Side-chain replacements in a nanobody against DNA polymerase III subunit epsilon

The target is DNA polymerase III subunit epsilon from Youngiibacter: METRIIKEYTVIDVETPNAKNDSICSIALLRVKEGKVVSKEYHLVDPEDYFDQFNVRLHGISKTMVKGSPSFSELWRRIGHHFNDGIIVAHNATFDLNVLAKSLRRSNLDVPDFRYVCTYRLSKAVNMGLRRHGLSYVCEYYGIGLEDHHNALCDAVACQEVFARINRSRPVTYADISVSSFSRG

The starting binder is this nanobody, numbered sequentially along its chain: QVQLQESGGGLVQPGGSLRLSCAASGSVSSIVAMGWYRQTPGNQRELVATIDSDDGKQYADSLKGRFTISRENAENTVYLQMNSLKPEDTAIYYCKYLGKTSTGRAYLYWGQGTQVTVSS

The predicted pose of the binder on its target:
Amino acid sequence: METRIIKEYTVIDVETPNAKNDSICSIALLRVKEGKVVSKEYHLVDPEDYFDQFNVRLHGISKTMVKGSPSFSELWRRIGHHFNDGIIVAHNATFDLNVLAKSLRRSNLDVPDFRYVCTYRLSKAVNMGLRRHGLSYVCEYYGIGLEDHHNALCDAVACQEVFARINRSRPVTYADISVSSFSRG
Amino acid sequence: QVQLQESGGGLVQPGGSLRLSCAASGSVSSIVAMGWYRQTPGNQRELVATIDSDDGKQYADSLKGRFTISRENAENTVYLQMNSLKPEDTAIYYCKYLGKTSTGRAYLYWGQGTQVTVSS
Repeated sequence: METRIIKEYTVIDVETPNAKNDSICSIALLRVKEGKVVSKEYHLVDPEDYFDQFNVRLHGISKTMVKGSPSFSELWRRIGHHFNDGIIVAHNATFDLNVLAKSLRRSNLDVPDFRYVCTYRLSKAVNMGLRRHGLSYVCEYYGIGLEDHHNALCDAVACQEVFARINRSRPVTYADISVSSFSRG
Repeated sequence: QVQLQESGGGLVQPGGSLRLSCAASGSVSSIVAMGWYRQTPGNQRELVATIDSDDGKQYADSLKGRFTISRENAENTVYLQMNSLKPEDTAIYYCKYLGKTSTGRAYLYWGQGTQVTVSS
């Protein structure tokens, strides 16, 4: 097993307009090098689909807010490079990556083999006394502030802080990387 | 970059009213939404109200009917009218700004906060 410490990665978070989970209405990407956030991207996306009231109430992104934003396929041309060769970090990463895989297939775009580390899964492995591992609970456990939970940018920032705290006590290595194109989900 | 100027906070007696304002200035291409959040010590910020470019409004369910958000387009300013104030409304109130470019890249800014204290 590879024991090299992960030093470069991109933290992501997405929000979805509805429960089909095959489109996104926002995405954040935080590029991290040597423990430092070196860039932040936050994008509104026209999912070309309906918005459920439950989703809008949860994350605050409405159909009006995404008017004039690029479609997913247009946005992917600009941000897809983060996913080709890099390591992705997300809280409950299989949700976000499965949504992205479905969005890519819906757009007739190739789905990369995502290389990723899930902070939800890391928290379960190291914080064994904690009963719940959703982002807000792990943040509370570590004393990390959540300024606007369910906003993609704010949640990605919090996810990076969670990753950093876990990495300090139990270094995250290439052995922790999962690979999947989510072809069955 | 965007700067947010908050005003209108202060000390008020229970049952009283306050009107908060937040003026946005700077070089951001278009406003997507603005809003108000509040925070008490030891707690996360919570939504109070938002307003988008089509005058679409959202309110926290617990505050419905007592607080009204509005905007003045000519000055990129949003207001929060707070009526029937209770001691539980004591908090720092933060203005939030969401803007985007023509390419969909979005920018989020917070104000410095204004203190509202409801006390006899």

All structures and binding effects described here come from computation, and none has been measured.

1. The mutant carrying K100N and R105D, set against the starting design, shows a large predicted loss in affinity. Both positions lie in the binder's CDR3. Lys100 hydrogen bonds to the target's Ser69 and to the backbone of Met65 and Lys67, while Arg105 bonds to the backbone of Lys40 and lies against Glu41 and His43. The mutant has no reliable modelled pose. Shorter side chains may fall short of these partners, and aspartate would bring negative charge near Glu41, but neither replacement can be blamed alone.

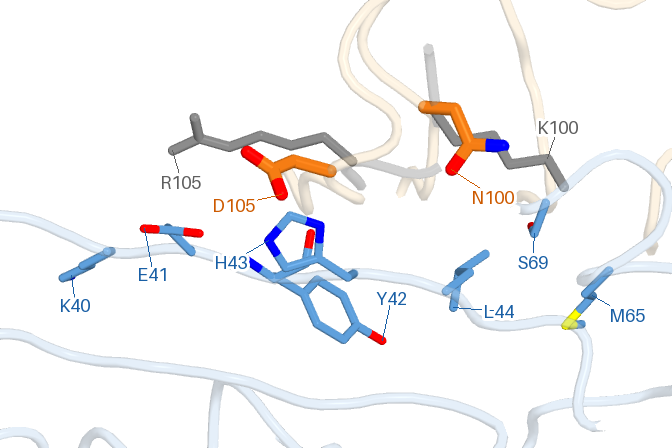
K100N and R105D laid onto the earlier pose, with old side chains gray, new ones orange, and target residues Lys40 to Leu44, Met65 and Ser69 blue. Here and below, any dashes link polar atoms that lie close in one sampled model; the text counts only contacts that most of the models share.

2. Following T103Y in CDR3, predicted affinity decreases from that of the running best, still the starting design. Threonine and tyrosine both hydrogen bond to the target's Arg78 through their backbone, so the ring adds bulk without finding a partner. Elsewhere, the binder's Trp110 loses its hydrogen bond to the target's Glu147, which may reflect a small shift in the pose.

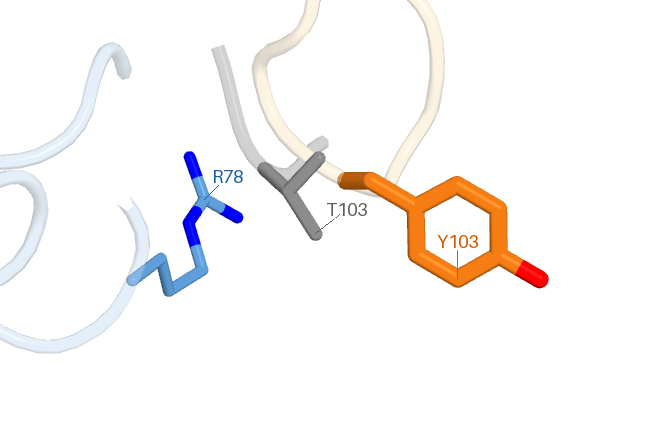
T103Y beside the target's Arg78.

3. If Q58D and T103R are applied together, binding is expected to go down. In CDR2, Gln58 only grazes the target's Val56, Arg57 and Gly60, and aspartate holds no lasting contact. Arg103 keeps the backbone bond to the target's Arg78 but may bring like charges close together. The binder's Gln44 also leaves the target's Leu146, and Trp110 again loses its bond to Glu147. Either replacement could be responsible.

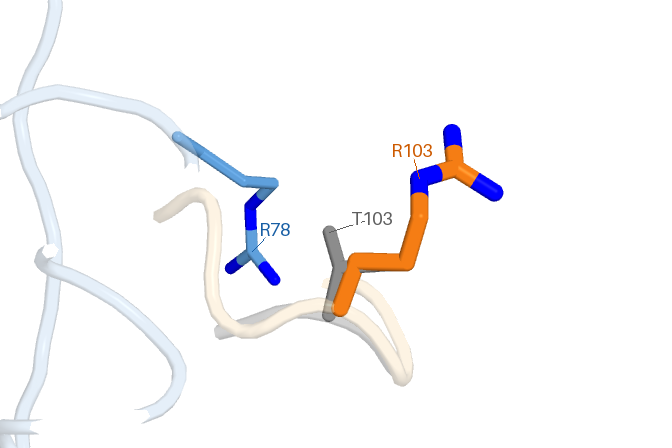
T103R beside the target's Arg78.

4. The mutant combining G104N and A106F gives a large loss in computed affinity. In the running best, these CDR3 residues pair with a target strand, backbone to backbone: Gly104 with Leu44, and Ala106 with Tyr42. The alanine also nestles against both target residues. With the larger side chains, no dependable pose emerges, suggesting that one or both obstruct this close pairing.

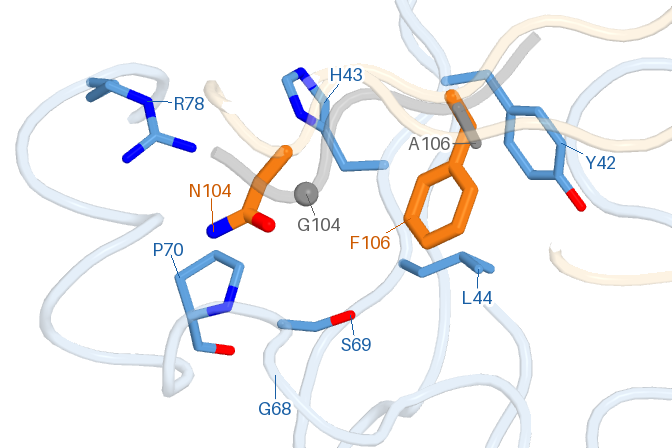
G104N and A106F laid onto the earlier pose, near target residues Tyr42 to Leu44, Gly68 to Pro70 and Arg78.

5. After T50L and Q58I in CDR2, predicted affinity increases over the running best. Thr50 has no stable contact, whereas leucine rests on the target's Gly60 and Met65. Isoleucine turns the glancing contacts of Gln58 into packing against Val56. Hydrophobic side chains plausibly suit this patch by burying its nonpolar surface, though their separate contributions are unknown.

The binder's framework also adjusts. Arg45 gains a salt bridge to the target's Glu147, Asp61 meets Arg57, and Gln44 moves from Leu146 to His149. Trp110 loses its bond to Glu147 here too, so that bond appears dispensable. Both replacements enter the running best.

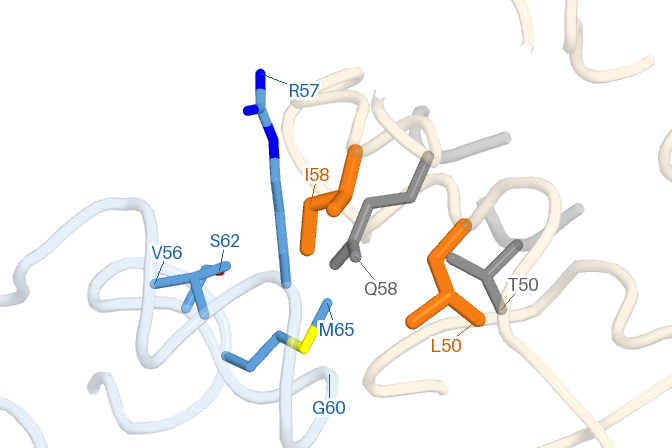
T50L and Q58I with the target's Val56, Arg57, Gly60, Ser62 and Met65.

6. With V32A in CDR1, binding is predicted to go up. Valine sits against the target's Leu44 and Met65, which alanine only brushes. However, the binder's Leu98 and Lys100 now both pack against Leu44, although Lys100 gives up its bond to the target's Ser69. The smaller residue may let CDR3 settle more closely onto the target. V32A is carried forward.

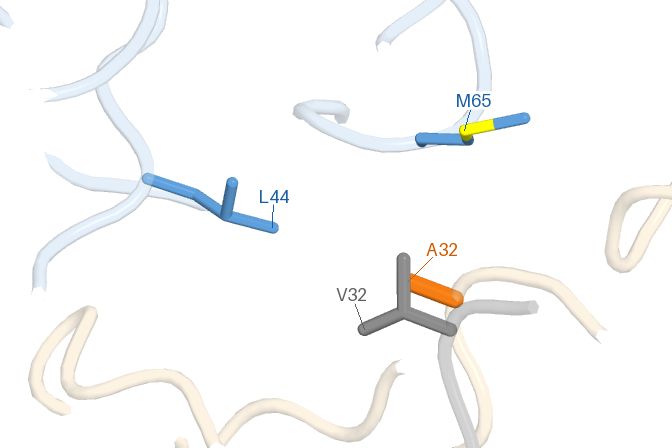
V32A near the target's Leu44 and Met65.

7. Mutant K96D, in CDR3, shows a steep drop in predicted affinity. In the running best, Lys96 makes only slight contact with the target's His59, which does not explain why the mutant lacks a convincing pose. In the starting model, however, this lysine forms a salt bridge with the target's Asp148. Reversing the charge may therefore create repulsion at the acidic loop holding Glu147 and Asp148.

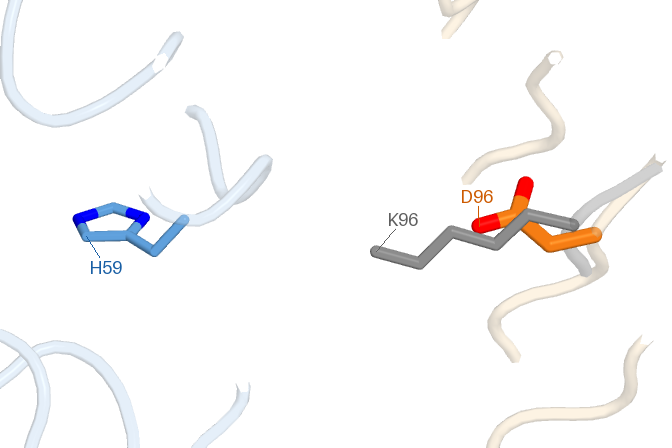
K96D laid onto the earlier pose, near the target's His59.

8. Computed affinity following A106F alone decreases sharply from the running best. Alanine's backbone bond to the target's Tyr42 and its snug fit against Tyr42 and Leu44 give way to an uncertain pose. Phenylalanine is thus disruptive even with the binder's Gly104 intact, probably because the space beside the strand holds a methyl group but not a ring.

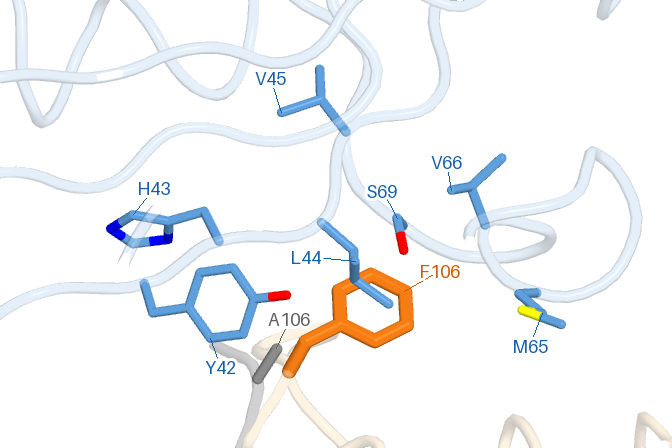
A106F laid onto the earlier pose, among target residues Tyr42 to Val45, Met65, Val66 and Ser69.

9. If D54G and I58L are introduced in CDR2, predicted binding stays about flat. Asp54 lies against the target's Thr64 and forms a salt bridge with Lys67, while glycine keeps only a faint contact with Thr64. Leu58 preserves the packing on Val56 and extends it to Arg57. Both changes may be neutral, or they may offset each other. Neither is kept.

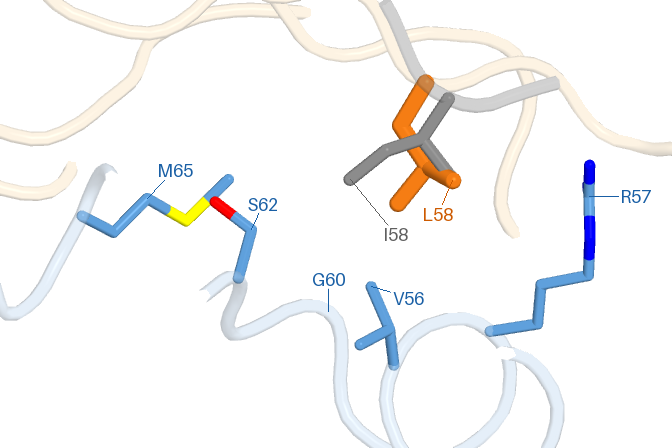
I58L with the target's Val56, Arg57, Gly60, Ser62 and Met65.

10. Mutant G104L brings a large predicted loss in affinity. Glycine bonds to the backbone of the target's Leu44, but with leucine the complex cannot be placed with confidence. This single replacement shows that position 104 is sensitive in its own right. Glycine probably provides either the clearance or the backbone flexibility that the strand pairing needs.

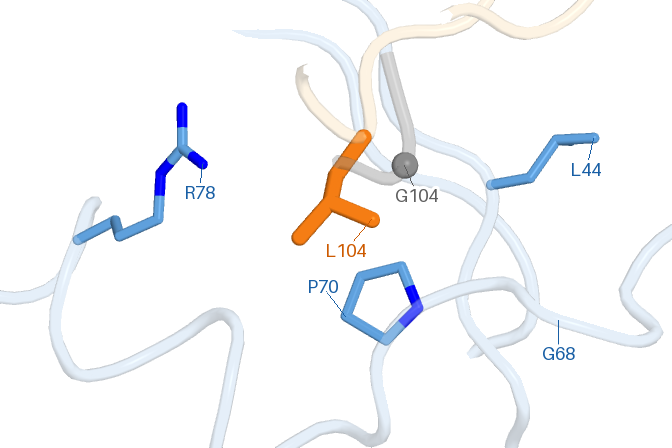
G104L near the target's Leu44, Gly68, Pro70 and Arg78.

11. With A33G in CDR1, modelled affinity increases over the running best. Alanine presses against the target's Met65, whereas glycine scarcely reaches it. No new contact accounts for the gain, though removing the methyl group may ease crowding around the methionine. A33G joins the running best.

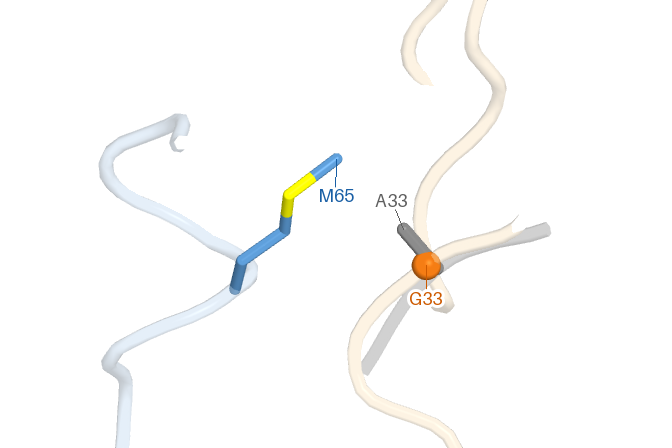
A33G near the target's Met65.

12. If R105K is made in CDR3, binding is expected to stay about the same. Arginine hydrogen bonds to the backbone of the target's Lys40 and lies along Glu41, while lysine merely skims Tyr42 and His43. Those arginine contacts therefore seem to matter little, at least while the positive charge remains. The running best keeps Arg105.

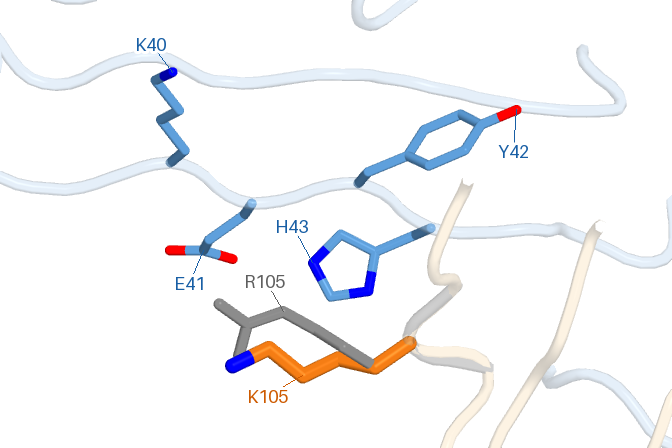
R105K alongside target residues Lys40 to His43.

13. The mutant with G104S and A106L shows a large loss in computed affinity. The running best pairs these positions with the backbone of the target's Leu44 and Tyr42, but the mutant finds no trustworthy pose. Crowding at the strand is again a likely cause. Since both positions change, this does not show whether serine alone would fit.

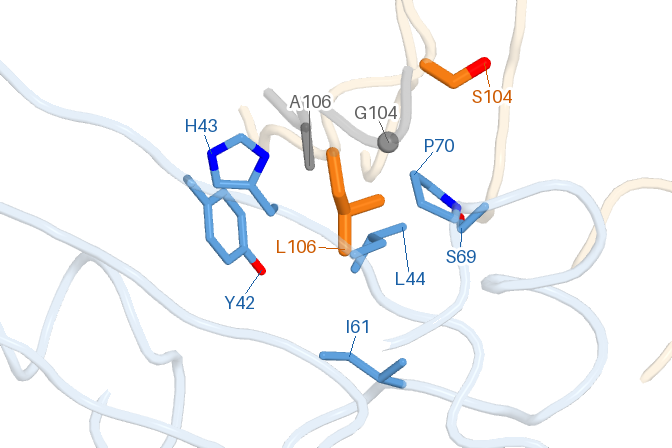
G104S and A106L laid onto the earlier pose, near target residues Tyr42 to Leu44, Ile61, Ser69 and Pro70.

14. Predicted affinity after Y59Q in CDR2 is roughly maintained. Position 59 hydrogen bonds to the target's Arg57 through its backbone, which glutamine supplies just as tyrosine does. The ring apparently contributes little to the interface, and the replacement is not adopted.

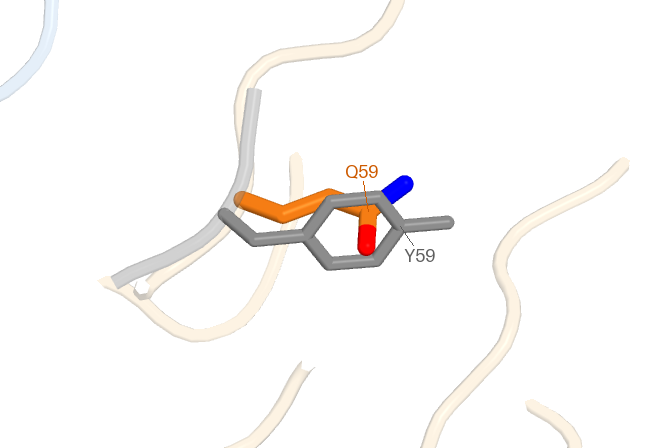
Y59Q, with no target residue close enough to be drawn.

15. When D52N is applied in CDR2, modelled binding goes down. Asparagine retains aspartate's hydrogen bond to the target's Ser62 and its packing on Thr64 and Met65, so the direct contacts do not explain the loss. Nearby, the binder's Asp54 loses its salt bridge to the target's Lys67. The charge on Asp52 may strengthen the serine bond or help shape the loop, and it stays in the running best.

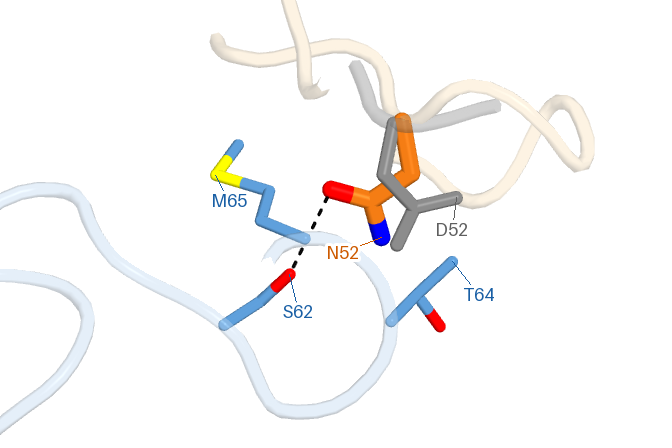
D52N with the target's Ser62, Thr64 and Met65.

16. Mutant D54S gives essentially no change in predicted affinity. Serine gives up the salt bridge to the target's Lys67 and only grazes Thr64. Together with the mutant containing D54G, this suggests that the bridge is worth little, perhaps because water solvates the two charges about as well. Its disappearance is therefore unlikely to explain the D52N result by itself. Asp54 remains.

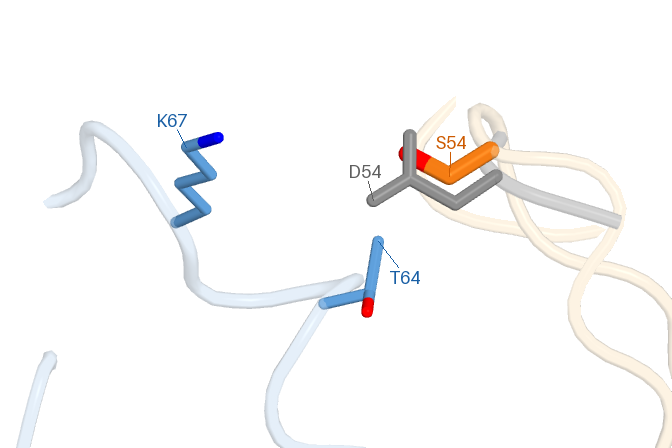
D54S near the target's Thr64 and Lys67.

The best design overall carries V32A, A33G, T50L and Q58I. It has a confidently modelled interface and is predicted to bind far better than the starting design.

Its sequence is: QVQLQESGGGLVQPGGSLRLSCAASGSVSSIAGMGWYRQTPGNQRELVALIDSDDGKIYADSLKGRFTISRENAENTVYLQMNSLKPEDTAIYYCKYLGKTSTGRAYLYWGQGTQVTVSS

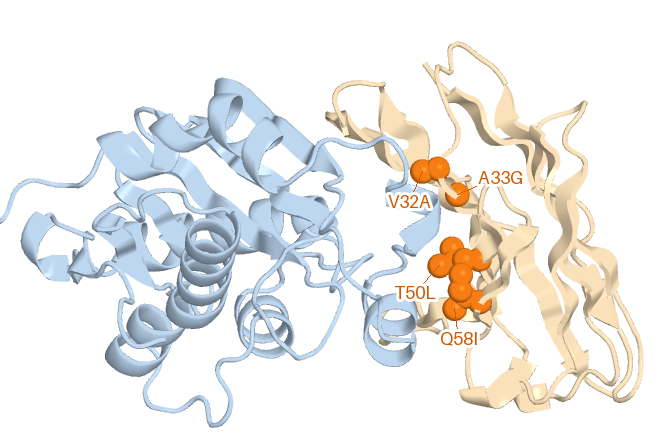
The whole final complex, with the target pale blue, the binder pale orange, and side chains that differ from the start as orange spheres.

For this target, the predictions favor a CDR3 that pairs closely with the strand at Tyr42 and Leu44, using glycine at binder position 104 and alanine at 106, with Leu98 and Lys100 packed against the target's Leu44. They also favor small residues at binder positions 32 and 33 beside the target's Met65, and aliphatic residues at 50 and 58 to cover Gly60, Met65 and Val56.

Among the binder's charges, the predictions support keeping Asp52 at the target's Ser62 and Lys96 at its Asp148, where the final model shows a salt bridge. Binder positions 54 and 59 look tolerant, and 105 accepts either arginine or lysine. The changes to avoid are bulk at 104 or 106, tyrosine in place of Thr103, charge reversal at 96, loss of the charge at 52, and the paired replacements K100N with R105D and Q58D with T103R.